# Tuning a minibinder against a phage tail assembly protein

The target is a phage tail assembly protein: MTTNTEKKIPTWLTLTDEGVTITLRYPTELNHVKTDKVVMRAPTVRDVRAAGAVSGGDAEKRELQLFSSLTEIPPGDLEGLKVVDYSRVQDGYFRMVEESEL

The starting binder is: HLTKAEAAAKLAETKAEFKAFKKENKDTFDEKRKKLSESEDEGEAKRLFKENKAALQQQMNFLYDIMILKDDAQ

Computed backbone of the complex, before any changes:
């Protein structure tokens, strides 16, 4: 029987001193290189403000711009990720930022 | 443009709202996010993503606001 152990780190996520590394379920071409892992650095306030400034109030654009800055992957390549892999990038961000709030 | 004191008060309000949001959505949202990130079926993943899109956006908005307000309150 699985114990009620809260929020374990998923096998596809590695926490690092500088941010997170996300393992993709579907390796794909990012920055013209076949990639199976995405490195996302921890955001600064400057990162968040900059993403907001270029997005014209569009929440989806802000998220893509922010993730693009943190991963150094073009927004178009991020939009090309399989949904499961985009959701892993999102969850890595949430876990990284929410962990700092605890 | 908020003063330091106004930003601190707004930060406390926003953190309380975020905590309430997480509590209200905890059982359904957390389970669906986990299922989505581990999905082996692209059709199911697309459906779950579409269903959770608004909640995911709201979570992102809370995190954005909190980070900026923490800076403004310093």

All structures and outcomes here are computed predictions, not laboratory measurements.

## 1. Leu63 to Lys

True or false: Leu63 to Lys would boost the binder's predicted affinity. False; it drops sharply.

On the binder's second helix, Leu63 rests against the target's Phe94 and Val97. Lysine keeps Phe94 and reaches target Glu101 but loses Val97, suggesting that a charge is a poor fit for this greasy patch.

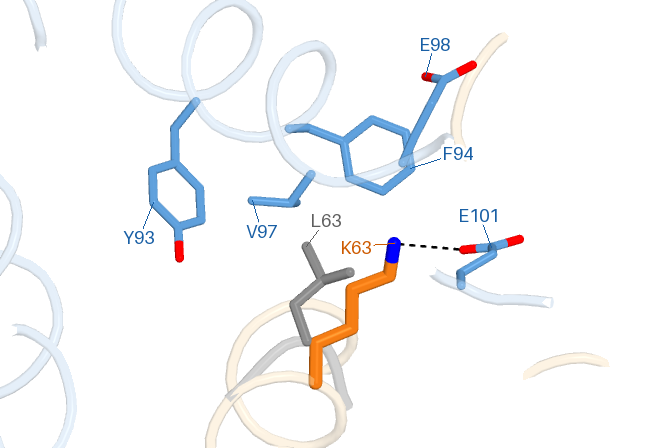
Leu63 (gray) to Lys (orange), with target Tyr93, Phe94, Val97, Glu98 and Glu101 in blue. Here and below, any dashes link polar atoms that lie close in one sampled model; only those that persist from model to model count as bonds in the text.

## 2. Ser37 to Ala

Is Ser37 to Ala a gain-of-affinity substitution? No, predicted affinity is about the same, so serine stays.

Either residue at this first-helix position touches target Trp12 and makes a backbone hydrogen bond to target Arg88. The hydroxyl appears dispensable.

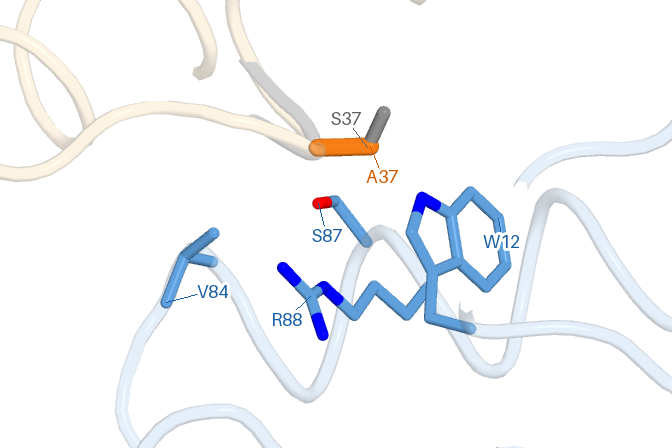
Ser37 to Ala, near target Trp12 and Arg88.

## 3. Ser39 to Asp and Lys70 to Arg

Do Ser39 to Asp and Lys70 to Arg loosen the binder's hold? Yes, the predicted hold is far weaker.

In the parent sequence, loop residue Ser39 grazes target Arg25 and Val84, while second-helix Lys70 forms a salt bridge with target Glu101. The variant cannot be placed reliably on the target, so contacts cannot explain the loss or assign blame.

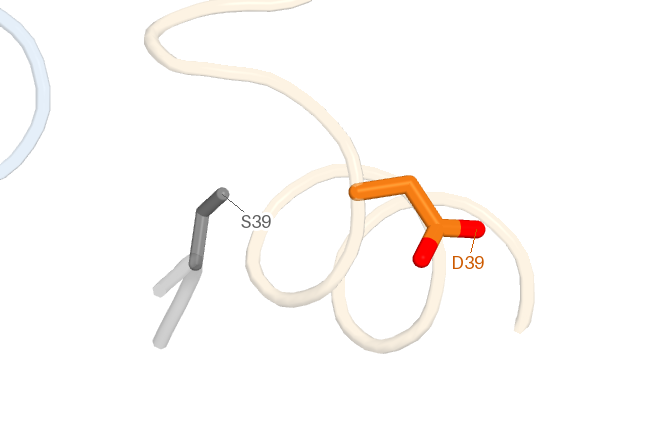
Ser39 to Asp, overlaid on the parent's pose, with no target residue close enough to draw.

## 4. Leu36 to Asn and Gln59 to Met

True or false: Leu36 to Asn with Gln59 to Met would raise predicted affinity. False; it falls.

First-helix Leu36 sits against target Ser87, which asparagine only skims. On the second helix, Met59 keeps glutamine's contact with target Phe94 but loses its hydrogen bond to target Glu98. Either substitution could be responsible.

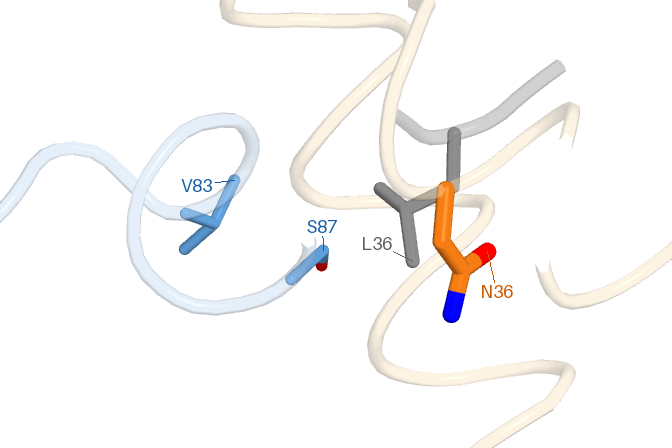
Leu36 to Asn, beside target Val83 and Ser87.

## 5. Leu36 to Phe

Does Leu36 to Phe bring a gain in affinity? No, it reduces modelled affinity.

The ring still meets target Ser87, but binder Leu56 loses touch with target Phe94. The extra bulk may shift how the helices sit.

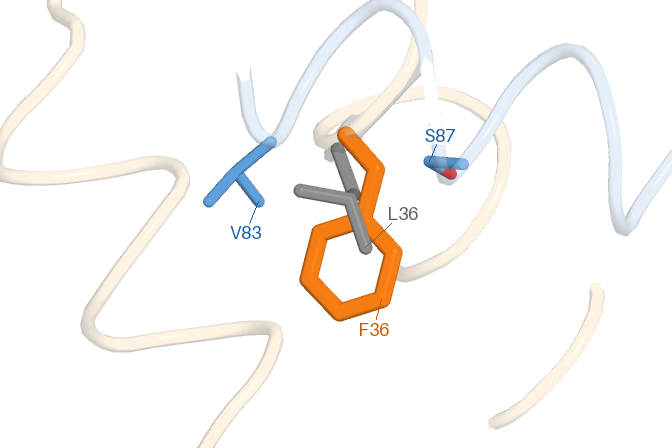
Leu36 to Phe, beside target Val83 and Ser87.

## 6. Met67 to Ile

Does Met67 to Ile weaken the hold? No, the predicted hold becomes firmer, and this variant becomes the parent sequence.

This second-helix position keeps target Val45, Val48 and Val97 while trading Pro43 for Glu101. Isoleucine is branched and less flexible than methionine, which may suit the valine cluster. Elsewhere, binder Phe18 reaches target Leu102, and binder Lys22 gains a salt bridge to target Glu98.

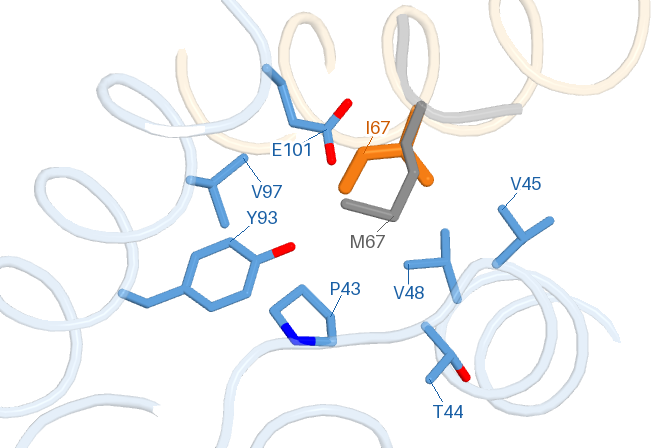
Met67 to Ile, among target Pro43, Val45, Val48, Val97 and Glu101.

## 7. Gln59 to Leu and Asn61 to Gln

True or false: Gln59 to Leu with Asn61 to Gln would boost predicted affinity. True, it goes up, and both join the parent sequence.

Leu59 stays against target Phe94 without the hydrogen bond to Glu98. Nearby, Gln61 only brushes target Arg62, to which asparagine was hydrogen-bonded. Binder Arg33 gains hydrogen bonds to target Gln90 and the Ser87 backbone. Leucine may suit the aromatic Phe94, but neither substitution is tested alone.

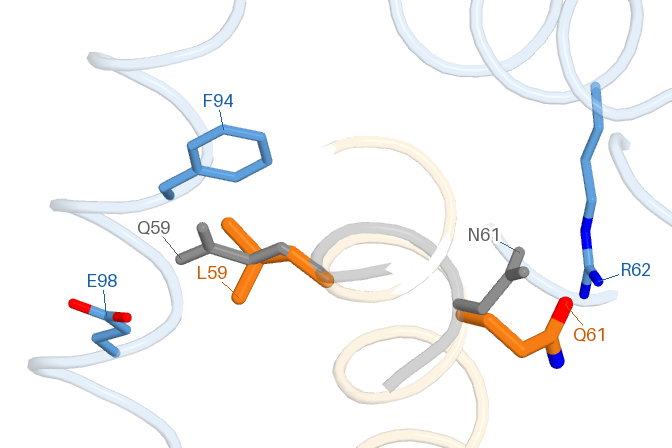
Gln59 to Leu and Asn61 to Gln, with target Arg62, Phe94 and Glu98.

## 8. Arg33 to Thr

Is Arg33 to Thr a gain-of-affinity substitution? No, computed affinity is essentially unchanged, and arginine stays.

Threonine gives up those hydrogen bonds and replaces a salt bridge to target Asp91 with simple contact. Its fellow first-helix residues Phe18 and Lys26 now meet target Phe94, perhaps compensating.

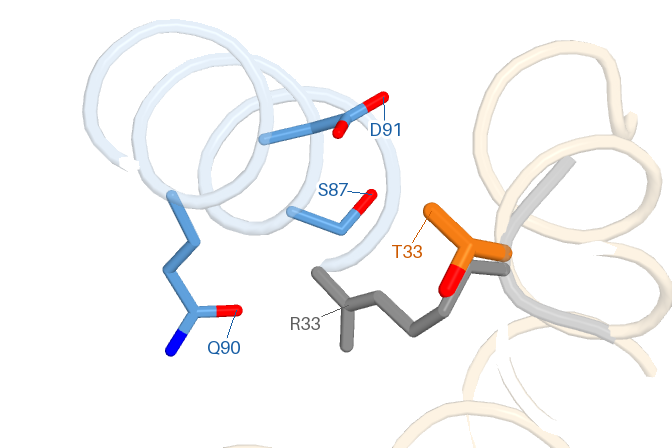
Arg33 to Thr, facing target Ser87, Gln90 and Asp91.

## 9. Lys70 to Val

Does Lys70 to Val reduce the binder's grip? Yes, the modelled grip weakens.

Lysine offers target Glu101 both a salt bridge and a hydrogen bond to its backbone. Short, uncharged valine supplies neither, which probably explains the loss.

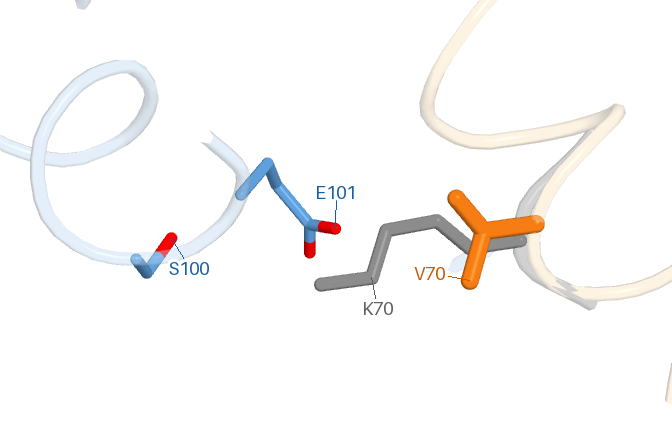
Lys70 to Val, near target Ser100 and Glu101.

## 10. Lys23 to Ala and Glu40 to Ile

True or false: Lys23 to Ala with Glu40 to Ile would raise predicted affinity. False; it goes down.

First-helix position 23 has no lasting target contact either way. In the loop, Ile40 still touches target Arg25 but cannot keep glutamate's salt bridge. That is a plausible cause, though the pairing leaves it unproven.

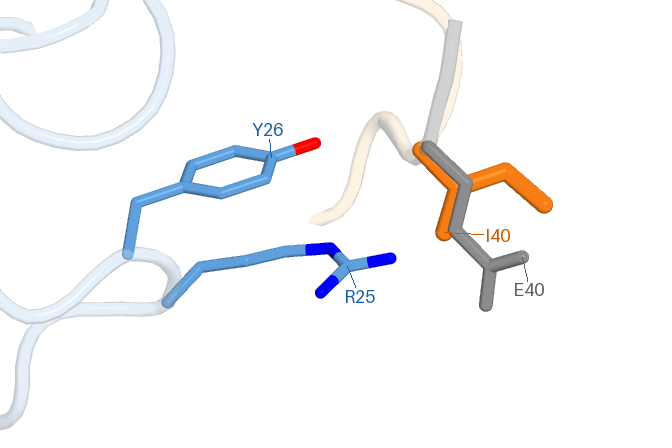
Glu40 to Ile, beside target Arg25 and Tyr26.

## 11. Ile67 to Leu and Ile68 to Met

Do Ile67 to Leu and Ile68 to Met improve affinity? No, predicted affinity falls steeply.

Leu67 loses isoleucine's close fit with the target's valine cluster, only skimming Val48 and Tyr93. Met68, like Ile68, lies against target Val48 and Arg49. The visible loss is at position 67, but that alone does not establish the cause.

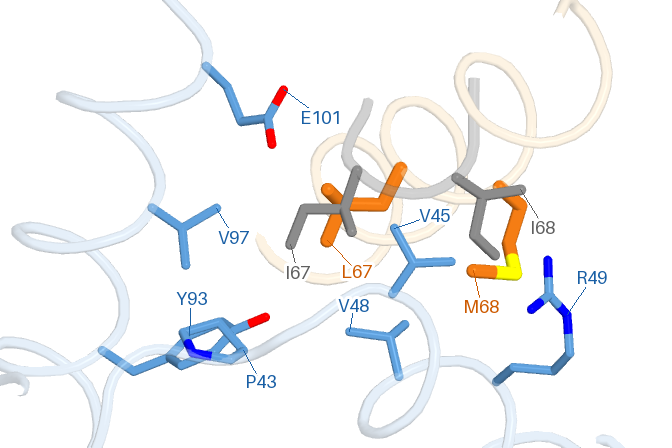
Ile67 to Leu and Ile68 to Met, with target Val45, Val48, Arg49, Tyr93 and Val97.

## 12. Glu40 to Asp

Does Glu40 to Asp loosen the hold? No, the predicted hold is about the same, and glutamate stays.

The shorter aspartate loses some contact with target Arg25 but preserves the salt bridge. Alongside the Ile40 variant, this suggests that charge matters more than length here.

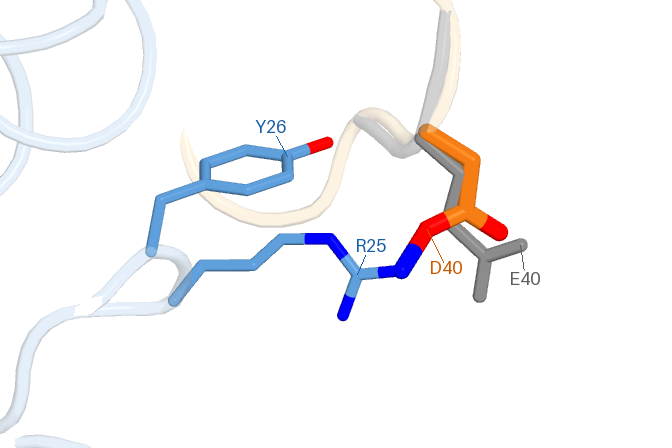
Glu40 to Asp, beside target Arg25 and Tyr26.

## 13. Ile68 to Met

True or false: Ile68 to Met alone would boost predicted affinity. False; it plunges.

Methionine still meets target Val48 and Arg49, so its own contacts do not explain the drop. Distant losses, including binder Arg33's hydrogen bonds, hint at a shifted pose. This substitution could account for much of variant 11's decline.

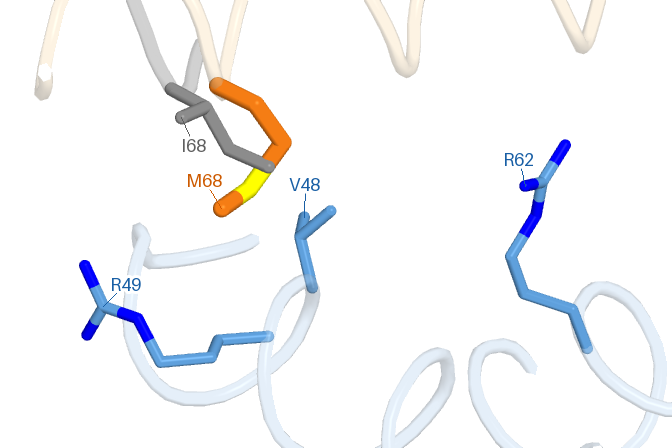
Ile68 to Met, with target Val48, Arg49 and Arg62.

## 14. Lys46 to Asn

Is Lys46 to Asn a gain-of-affinity substitution? No, expected affinity stays level, and lysine remains.

Both side chains merely graze target Val83 from the second helix, so there seems little to gain or lose.

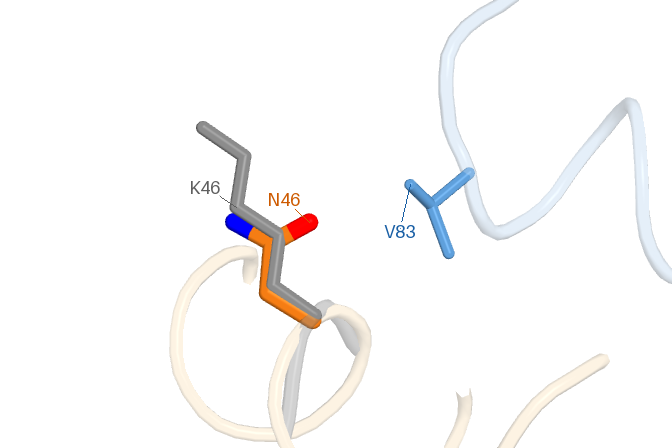
Lys46 to Asn, near target Val83.

## 15. Lys32 to Tyr

Does Lys32 to Tyr weaken the hold? No, the predicted hold tightens, and Tyr32 enters the parent sequence.

First-helix Lys32 has no stable target contact, and tyrosine only brushes target Ser87. The benefit may be indirect: binder Leu36 moves from Ser87 to the target's Val83 and Val84, more natural partners for a hydrophobic side chain, although binder Arg33 loses its hydrogen bonds to Ser87 and Gln90.

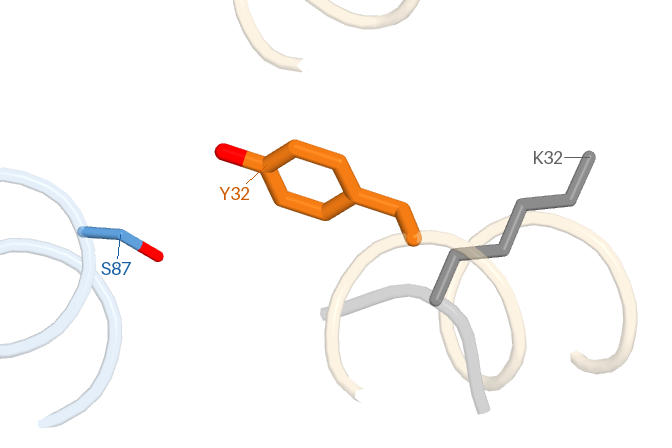
Lys32 to Tyr, near target Ser87.

## 16. Asp72 to Arg

True or false: Asp72 to Arg would raise predicted affinity. False; it stays level, and aspartate is kept.

Near the second helix's end, a salt bridge to target Arg49 gives way to neighboring positive charges, and binder Asp71 loses its bridge too. The contacts do not explain why this is tolerated.

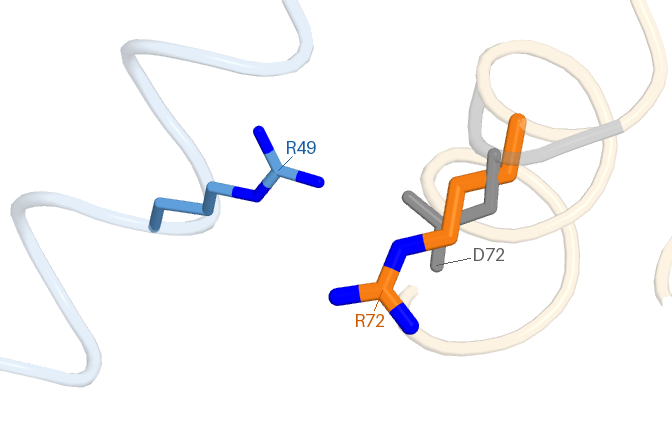
Asp72 to Arg, beside target Arg49.

## 17. Glu42 to Gln

Does Glu42 to Gln bring a gain in affinity? No, computed affinity is much the same, so glutamate stays.

Early in the second helix, Glu42 touches target Lys82 and Val83 and hydrogen-bonds to the latter's backbone. Glutamine only skims target Tyr26 and Lys82, but a new hydrogen bond from binder Tyr32 to target Ser87 may offset that.

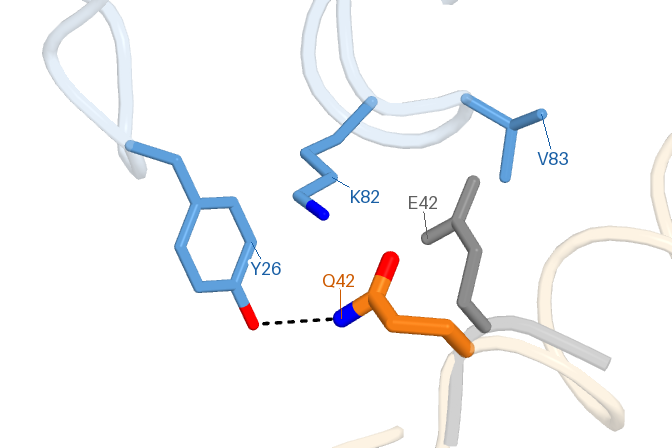
Glu42 to Gln, with target Tyr26, Lys82 and Val83.

## 18. Gln57 to Ser

Does Gln57 to Ser reduce the binder's grip? No, the modelled grip is essentially unaffected, and glutamine remains.

Serine gives up this second-helix position's contact with target Ala59, which apparently contributes little.

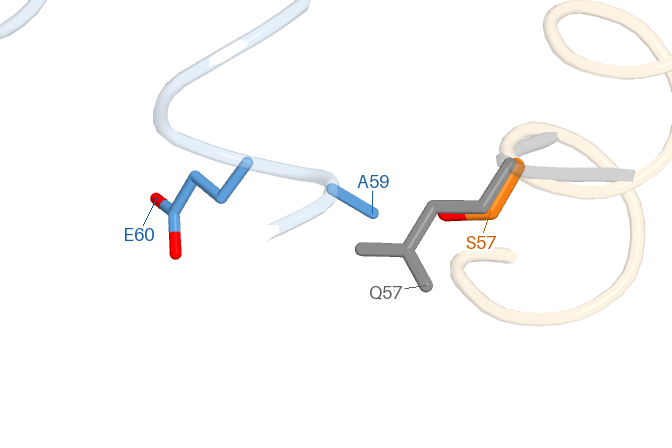
Gln57 to Ser, near target Ala59 and Glu60.

## What this target wants from a binder

The best design carries Lys32 to Tyr, Gln59 to Leu, Asn61 to Gln and Met67 to Ile. It is predicted to bind far better than the starting binder, with a confidently modelled interface.

Its sequence is: HLTKAEAAAKLAETKAEFKAFKKENKDTFDEYRKKLSESEDEGEAKRLFKENKAALQQLMQFLYDIIILKDDAQ

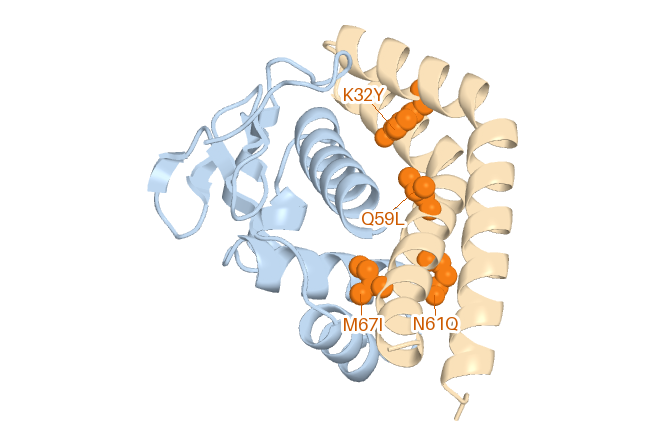
The final complex, with the target pale blue, the binder pale orange and the substituted side chains as orange spheres.

The predictions favor a hydrophobic face on the binder's second helix. Leu56, Leu59, Met60 and Leu63 gather around target Phe94, while binder Tyr64, Ile67 and Ile68 cover the area around target Val48. Shape appears to matter, since isoleucine beats methionine at both 67 and 68. On the first helix, the predictions favor Tyr32 with Leu36, the latter against target Val83 and Val84.

Around that core, they favor binder Lys70 opposite target Glu101 and, more tentatively, an acidic residue at binder position 40, although its salt bridge is absent from the final model. Binder positions 33, 37, 42, 46, 57 and 72 tolerate the substitutions tried. The changes to avoid, by these predictions, are lysine at 63, methionine at 68, phenylalanine at 36, valine at 70, and the pairing of Asp39 with Arg70.